# A minibinder along a strand of bacterial acyl-CoA thioesterase

The starting design was an 86-residue minibinder that lay along an exposed strand of its target, a bacterial acyl-CoA thioesterase. Every structure and binding effect described here was predicted by computation, not measured.

Target sequence: MGNKITGQDHQDQDYWPISIPIVVGWGDMDSLGHVNNTRFLRWFEDARIELFRRIGTLELGPETRSGPILARVECVFRSPVRHPDVIASEIRANDVGTDRYTLEHRILSEQQQQVVALGSSRIIEVDYRTGEKVPLSAEILTALKQLCG

Starting binder: LNFPPGSRLGIRVEKLSEQFAKDAKADLEKLGYTVKAFRNIDEDTGETVYTLEAEHDDPNAPIPLNIAEGEGAKLTSYDLDDPDNQ

Folding the sequences together gives this model.
Amino acid sequence: MGNKITGQDHQDQDYWPISIPIVVGWGDMDSLGHVNNTRFLRWFEDARIELFRRIGTLELGPETRSGPILARVECVFRSPVRHPDVIASEIRANDVGTDRYTLEHRILSEQQQQVVALGSSRIIEVDYRTGEKVPLSAEILTALKQLCG
Amino acid sequence: LNFPPGSRLGIRVEKLSEQFAKDAKADLEKLGYTVKAFRNIDEDTGETVYTLEAEHDDPNAPIPLNIAEGEGAKLTSYDLDDPDNQ
Repeated sequence: MGNKITGQDHQDQDYWPISIPIVVGWGDMDSLGHVNNTRFLRWFEDARIELFRRIGTLELGPETRSGPILARVECVFRSPVRHPDVIASEIRANDVGTDRYTLEHRILSEQQQQVVALGSSRIIEVDYRTGEKVPLSAEILTALKQLCG
Repeated sequence: LNFPPGSRLGIRVEKLSEQFAKDAKADLEKLGYTVKAFRNIDEDTGETVYTLEAEHDDPNAPIPLNIAEGEGAKLTSYDLDDPDNQ
């Protein structure tokens, strides 16, 4: 049997190196009977934090001089999500530049067997003290390339 | 991840029905956003849809819980003062 979630919204060979399963709780729904829109953005964030952890850029403390900022996030809602469900928050990199990159997001619903949201995050490397954009380190660039779709 | 200090928050919500756009605009204004509404034609369906563009001086301003609804609605949240987001 097997339902191919990717067969309708992307190719089966599409590369999504990071996938975070998240149980949809009853309390995630609002008075309209759906998971609220801001929860989708938090699902994106969970995947983004895992990506940052893997590439070694998770912001840690006051001694950290430079690191990522989230300059833009987009979310296209395709289908509402309801309890009970398990979603997969998936993320990959693309458009890697000298001081910036894009993270591509999707949310898959187990109950619906389909992509229920698509998104992107624009990440810019900055000096936290000056706000100026700075180049990505060679180590970060190498790690990002392994996570590109 | 946060915007640089002094940045304003921009929000754009696209492909809304007229009534949902009115409700979302009111919710955003209650939270202190300045909101403009635009009428558009959906290129895929030919139907009239609405876009809201909102700004807030606080880059950490809350986003209303039900600001985008309907298949294909798009929410964009961005640093309004970063020229790379133009």

The binder's fourth strand, from G72 to D79, paired backbone to backbone with target F77, C75, V73 and A71. The preceding loop rested against target D30, L32 and N36 through T38. The binder's N-terminus lay over target I69 and L70, while its acidic tail reached target R100 and K133. Each candidate was compared with the baseline, the best design up to that point.

## The N-terminus and the loop before the strand

The first candidate, L1→Q, ranked higher than the start and became the baseline. Leucine had touched target F52, P68, I69 and L70, whereas glutamine kept only L70. A polar residue may suit an exposed chain end, but the contacts did not explain the gain.

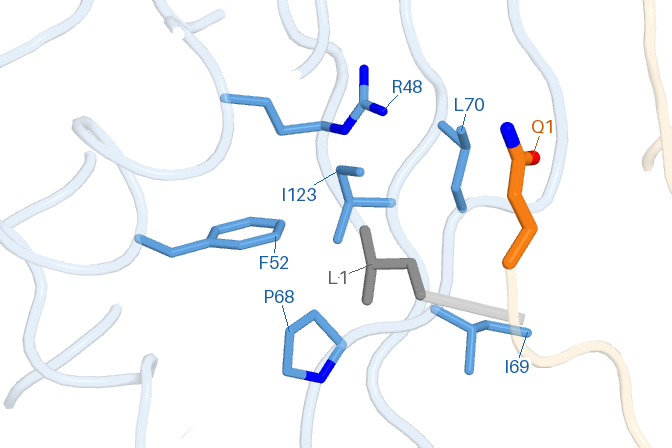
L1→Q near target F52, P68, I69 and L70, with the old side chain gray, the new one orange and target residues blue. Only one of the repeated predictions is pictured each time, with dashes for its possible hydrogen bonds; the description keeps to bonds found in a majority of the models.

P4→L with L65→D outperformed that baseline in silico, and both were kept. Binder position 4 retained target I69 but left G131, and binder N2 gained a backbone hydrogen bond to target L70. Binder D65 stayed against target N36 and bonded to N37, though the backbone bond to T38 was lost. Removing proline may have let the N-terminus settle, but neither mutation was tested alone.

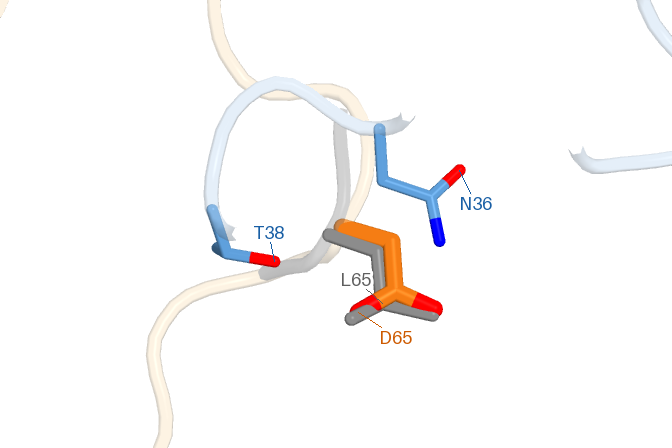
L65→D beside target N36 and T38.

## The paired strand and its approach

E71→L with G72→D ranked far lower and was discarded. In the baseline, binder E71 leaned on target R78 and G72 paired with the backbone of target F77. The candidate could not be placed reliably on the target, so its new contacts were unknown.

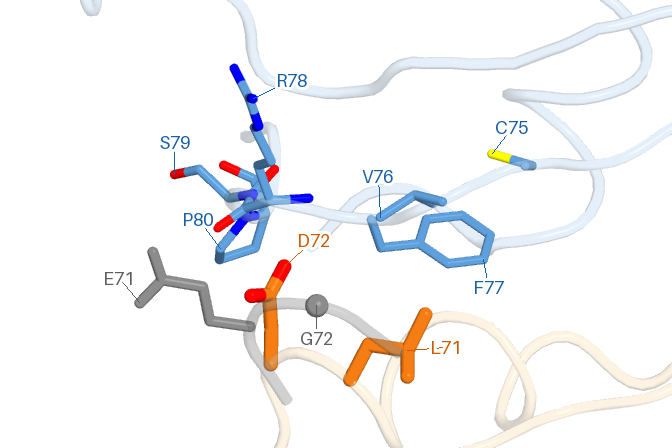
E71→L and G72→D laid onto the baseline's pose, near target V76, F77 and R78.

G72→D alone ranked about level, leaving the baseline in place. Aspartate preserved the pairing with target F77 and added a salt bridge to R78, while binder E71 lost target R78 and binder D84 lost target K133. The previous drop therefore probably came from E71→L or from the combination.

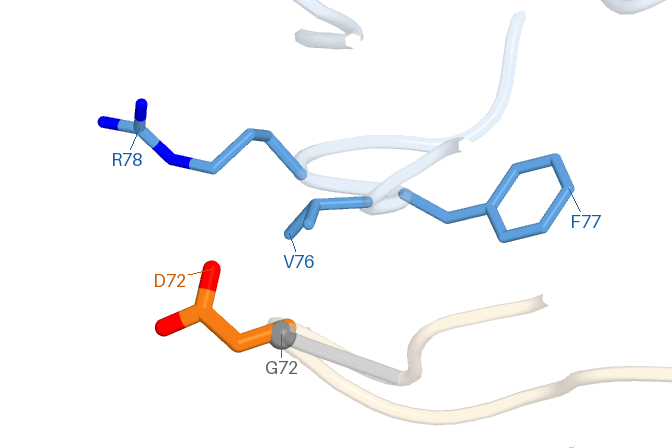
G72→D beside target V76, F77 and R78.

The combination of L4→N, S77→M and D84→L was expected to make little difference and was not kept. Binder N4 still touched target I69, and M77 added side-chain packing on target V73. However, L84 gave up the salt bridges to target R100 and K133, and the binder loop lost hydrogen bonds to target N37 and D30 while gaining one to N36. Gains and losses may have cancelled.

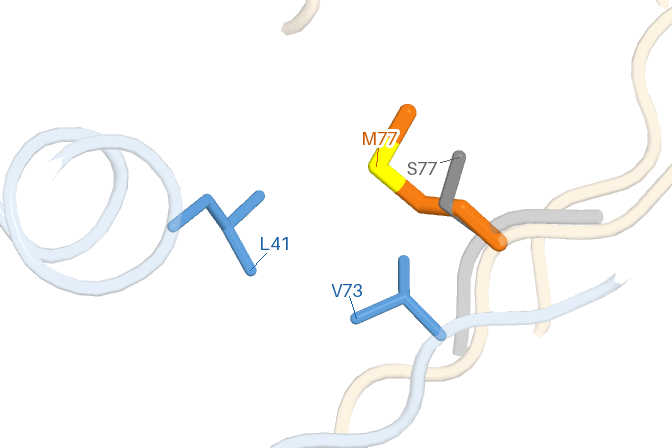
S77→M near target L41 and V73.

With G70→L and K74→E, the design was expected to be a much weaker binder, and the baseline stood. Binder G70 had grazed target F77, but leucine found no lasting partner. At binder position 74, glutamate still touched target V76 but replaced the salt bridge to target E74 with a like charge. Loop bonds to target N37 and D30 also disappeared. Charge repulsion, loss of a flexible glycine or both could have been responsible.

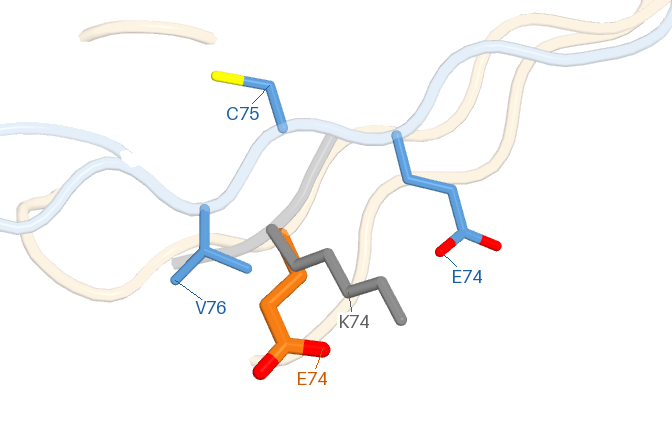
Binder K74→E opposite target E74, C75 and V76.

## The tail and the flanking loops

Together, I67→L, D79→F and N85→E underperformed badly in silico and were dropped. Binder L67 lost the backbone hydrogen bond to target N37. F79 kept its strand pairing and rested on target L70, while E85 formed salt bridges with target R72, R100 and R122. Meanwhile, binder N2 and F3 lost their hold on target L70 and A71. The new ring may have displaced the N-terminus, a reminder that added contacts can come at the expense of existing ones.

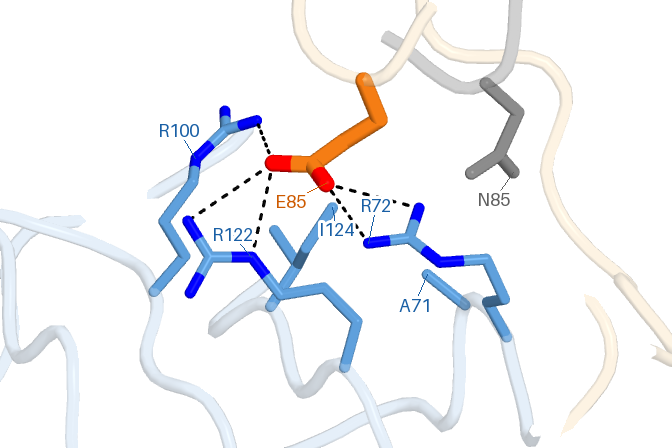
N85→E among target R72, R100, R122 and I124.

L4→F paired with N66→T ranked lower and was set aside. Binder position 4 moved from target I69 to G131, and binder N2 lost its backbone bond to target L70. Threonine preserved the hydrogen bond to target D30. The visible loss was thus at the N-terminus, although a cost from threonine could not be excluded.

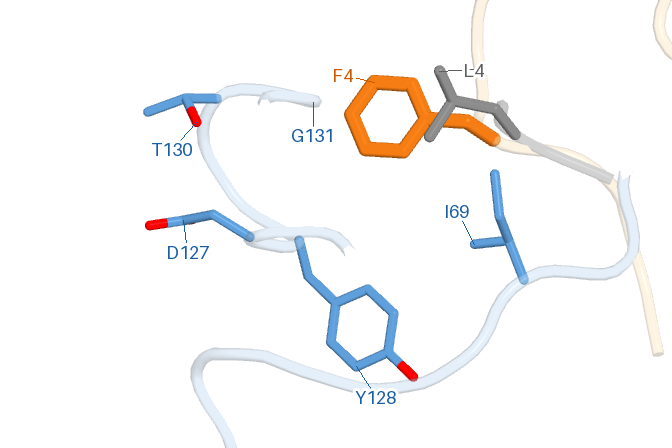
L4→F near target I69, Y128 and G131.

The candidate carrying E69→R, S77→V and D84→E was expected to be a stronger binder and became the baseline. Binder E69 had lacked a steady partner, whereas arginine formed a salt bridge with target D30. Valine, a residue well suited to strands, kept the backbone bond to target V73 and added packing there. The longer E84 reached target R122 as well as R100 and K133. Binder D65 and N66 also gained hydrogen bonds to target T38 and N36, respectively, while binder E71 drew back from target R78. Each mutation made chemical sense, but their contributions could not be separated.

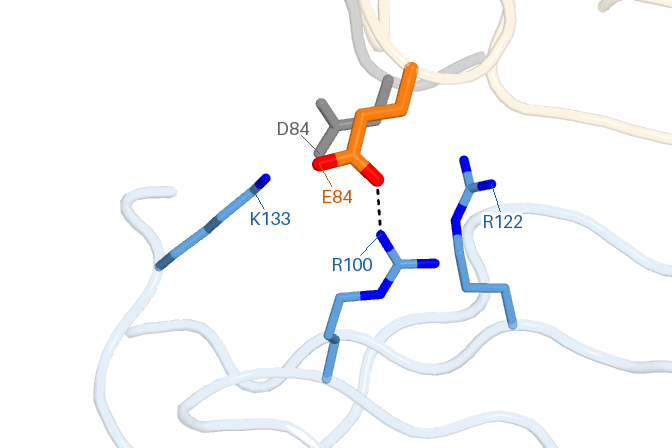
D84→E facing target R100, R122 and K133.

## The strand and its surroundings

E71→D with T76→Y was expected to hurt considerably and was not adopted. Either acid at binder position 71 only brushed target F77 and R78. Threonine had rested on target R72 and E74, but tyrosine kept only E74. The bond from binder D65 to target N37 and the bridge from binder R69 to target D30 also vanished, suggesting a disturbance that spread into the loop.

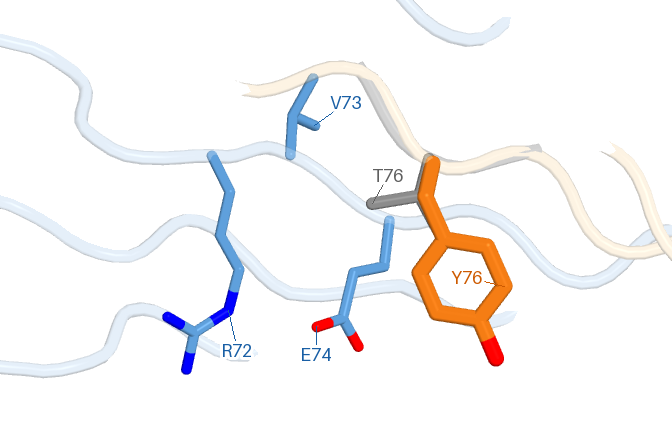
T76→Y beside target R72, V73 and E74.

Combining F3→E, A73→G and D82→H gave a candidate that ranked far lower, so the baseline held. Binder F3 had covered target L70 and A71, a nonpolar patch that glutamate did not engage. G73 retained the backbone bond to target F77, although glycine tends to loosen strands. H82 lost aspartate's marginal contacts, and loop bonds to target N36 and T38 were lost too. The missing aromatic packing was a plausible cause, but was not isolated.

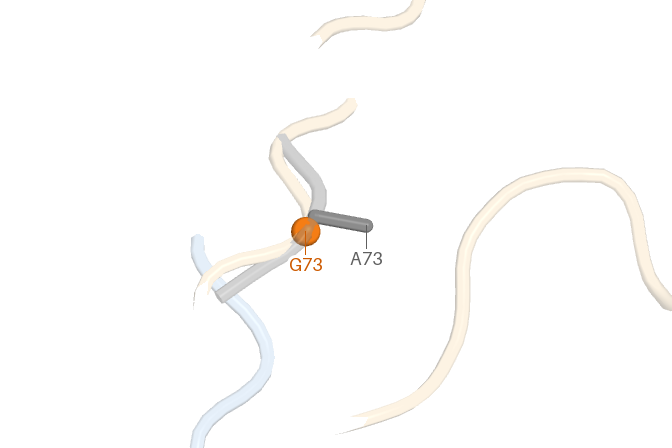
A73→G, with no target residue close enough to be drawn.

L31→F left the ranking essentially unchanged and was not carried forward. This position lay in the binder's first helix, where neither side chain made lasting contact with the target.

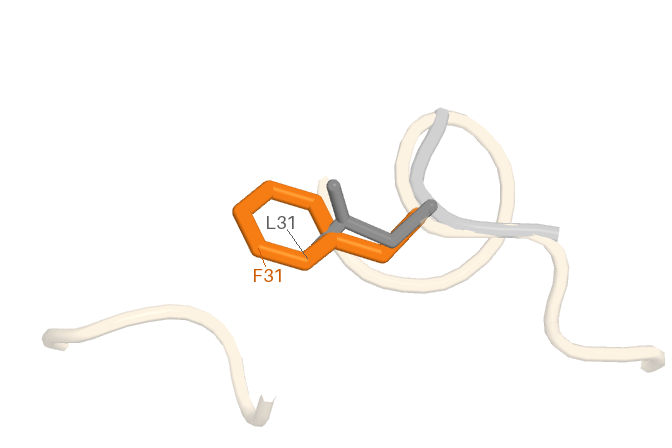
L31→F, with no target residue near enough to appear.

The loop mutations D65→S and N66→Y underperformed in silico and were discarded. Serine kept target N36 and N37 but lost the bonds to T38. Tyrosine lay against target L32, giving up asparagine's hydrogen bonds to D30, N36 and N37, and binder R69 lost its salt bridge. Nonpolar packing seemed a poor substitute for this polar network.

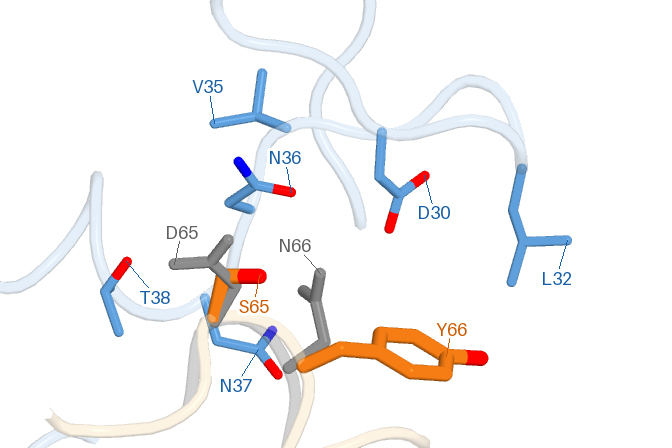
D65→S and N66→Y near target D30, L32, N36, N37 and T38.

On its own, D79→I ranked lower, and aspartate was retained. Isoleucine kept the backbone bond to target A71 and added packing on the same residue, so the contacts did not account for the decline. Both candidates with a hydrophobic residue here had fallen behind, suggesting a preference for a polar or acidic end to the strand.

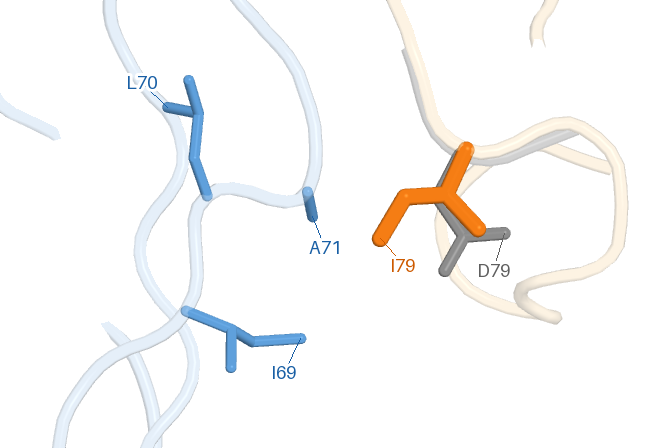
D79→I beside target I69, L70 and A71.

## The chain ends and the loop over target N37

Q1→L with E71→K was expected to be roughly neutral, and the baseline stayed. Glutamine had only skimmed target E45, R48 and L70, while leucine settled against L70. Lysine, like glutamate before it, scarcely reached target F77 and R78, so the charge at binder position 71 appeared to matter little here.

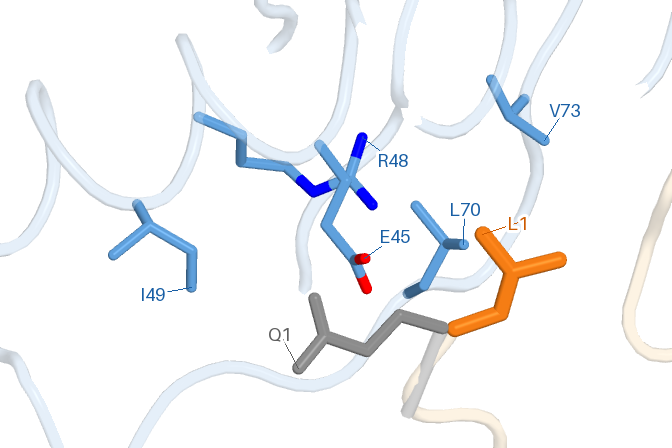
Q1→L near target E45, R48 and L70.

The single mutation A68→N was expected to give a weaker binder and was not kept. Alanine had nestled against target F77 while its backbone bonded to target N37; asparagine held neither firmly. Binder D65 lost its backbone bonds to target N37 and T38, and R69 lost target D30. The larger, polar side chain probably fitted poorly and shifted the loop.

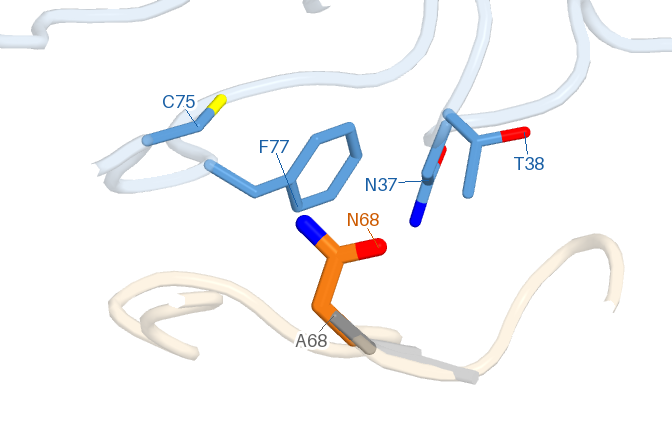
A68→N among target N37, T38, C75 and F77.

Tested alone, Q1→L ranked about the same, and glutamine remained. Its glancing contacts gave way to a hydrogen bond from the leucine backbone to target E45. Glutamine's earlier advantage thus seemed to depend on the rest of the sequence.

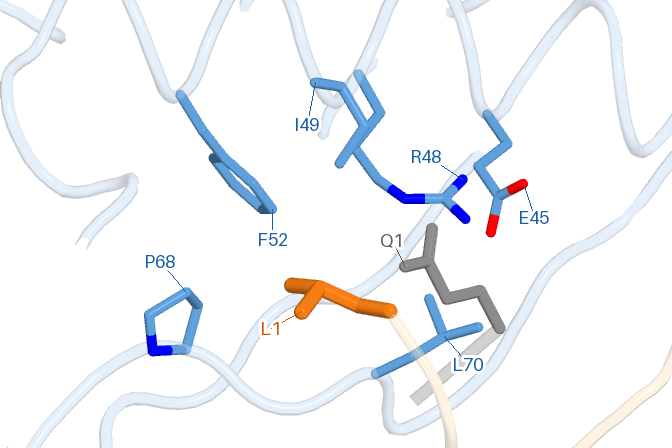
Q1→L near target E45, R48, F52 and L70.

L4→K, D65→S and E84→N together ranked lower and were not adopted. Lysine rested on target I69, which leucine had only grazed in this baseline. Serine kept the backbone bonds to target N37 and T38 but lost the side-chain bond to T38. Neutral N84 gave up the salt bridges to target R100, R122 and K133, and binder R69 moved from target D30 to L32. Lost charge pairing was a likely contributor.

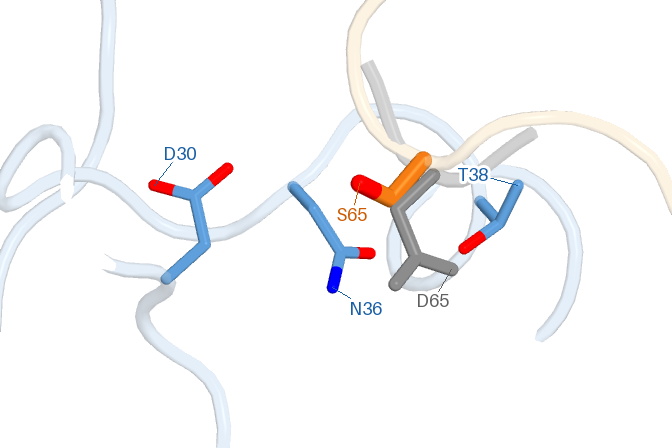
D65→S near target D30, N36 and T38.

## The interface as a whole

The best design carried L1→Q, P4→L, L65→D, E69→R, S77→V and D84→E. It ranked far higher than the start, and its interface was predicted with confidence.

Final binder: QNFLPGSRLGIRVEKLSEQFAKDAKADLEKLGYTVKAFRNIDEDTGETVYTLEAEHDDPNAPIPDNIARGEGAKLTVYDLDDPENQ

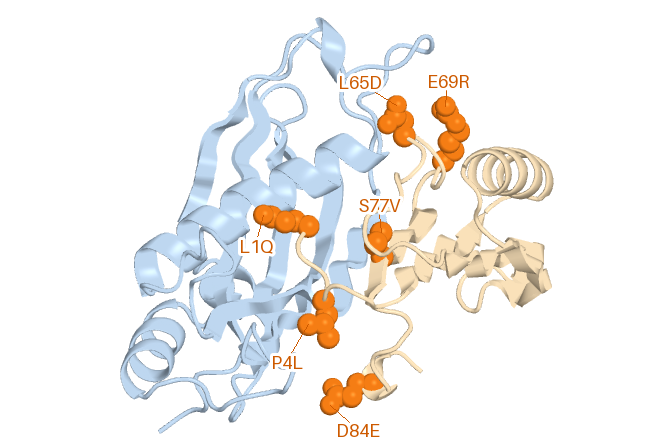
The final complex, with the target pale blue, the binder pale orange and side chains that differ from the start as orange spheres.

The predictions favored a binder strand, positions 72 to 79, paired with the target backbone from A71 to F77. Its preferred side chains were lysine at 74 opposite target E74, leucine at 75 against target L41 and F77, threonine at 76, valine at 77 against target V73, and aspartate at 79. In the preceding loop, they favored compact hydrogen-bonding residues at 65 and 66 for target N36 through T38, a small alanine at 68, and arginine at 69 for target D30. At the binder's ends, they favored phenylalanine at 3 over target L70 and A71, and an acid at 84 long enough to reach target R100, R122 and K133.

The clearest changes to avoid, each tested alone, were asparagine at binder position 68 and isoleucine at 79. Combined mutations also argued, less directly, against an acid at 3 or 74, bulky rings at 66 or 76, and leucine at 70 or 71. Overall, the predictions favored matching the target's charges while leaving the strand pairing, loop hydrogen bonds and N-terminal packing intact.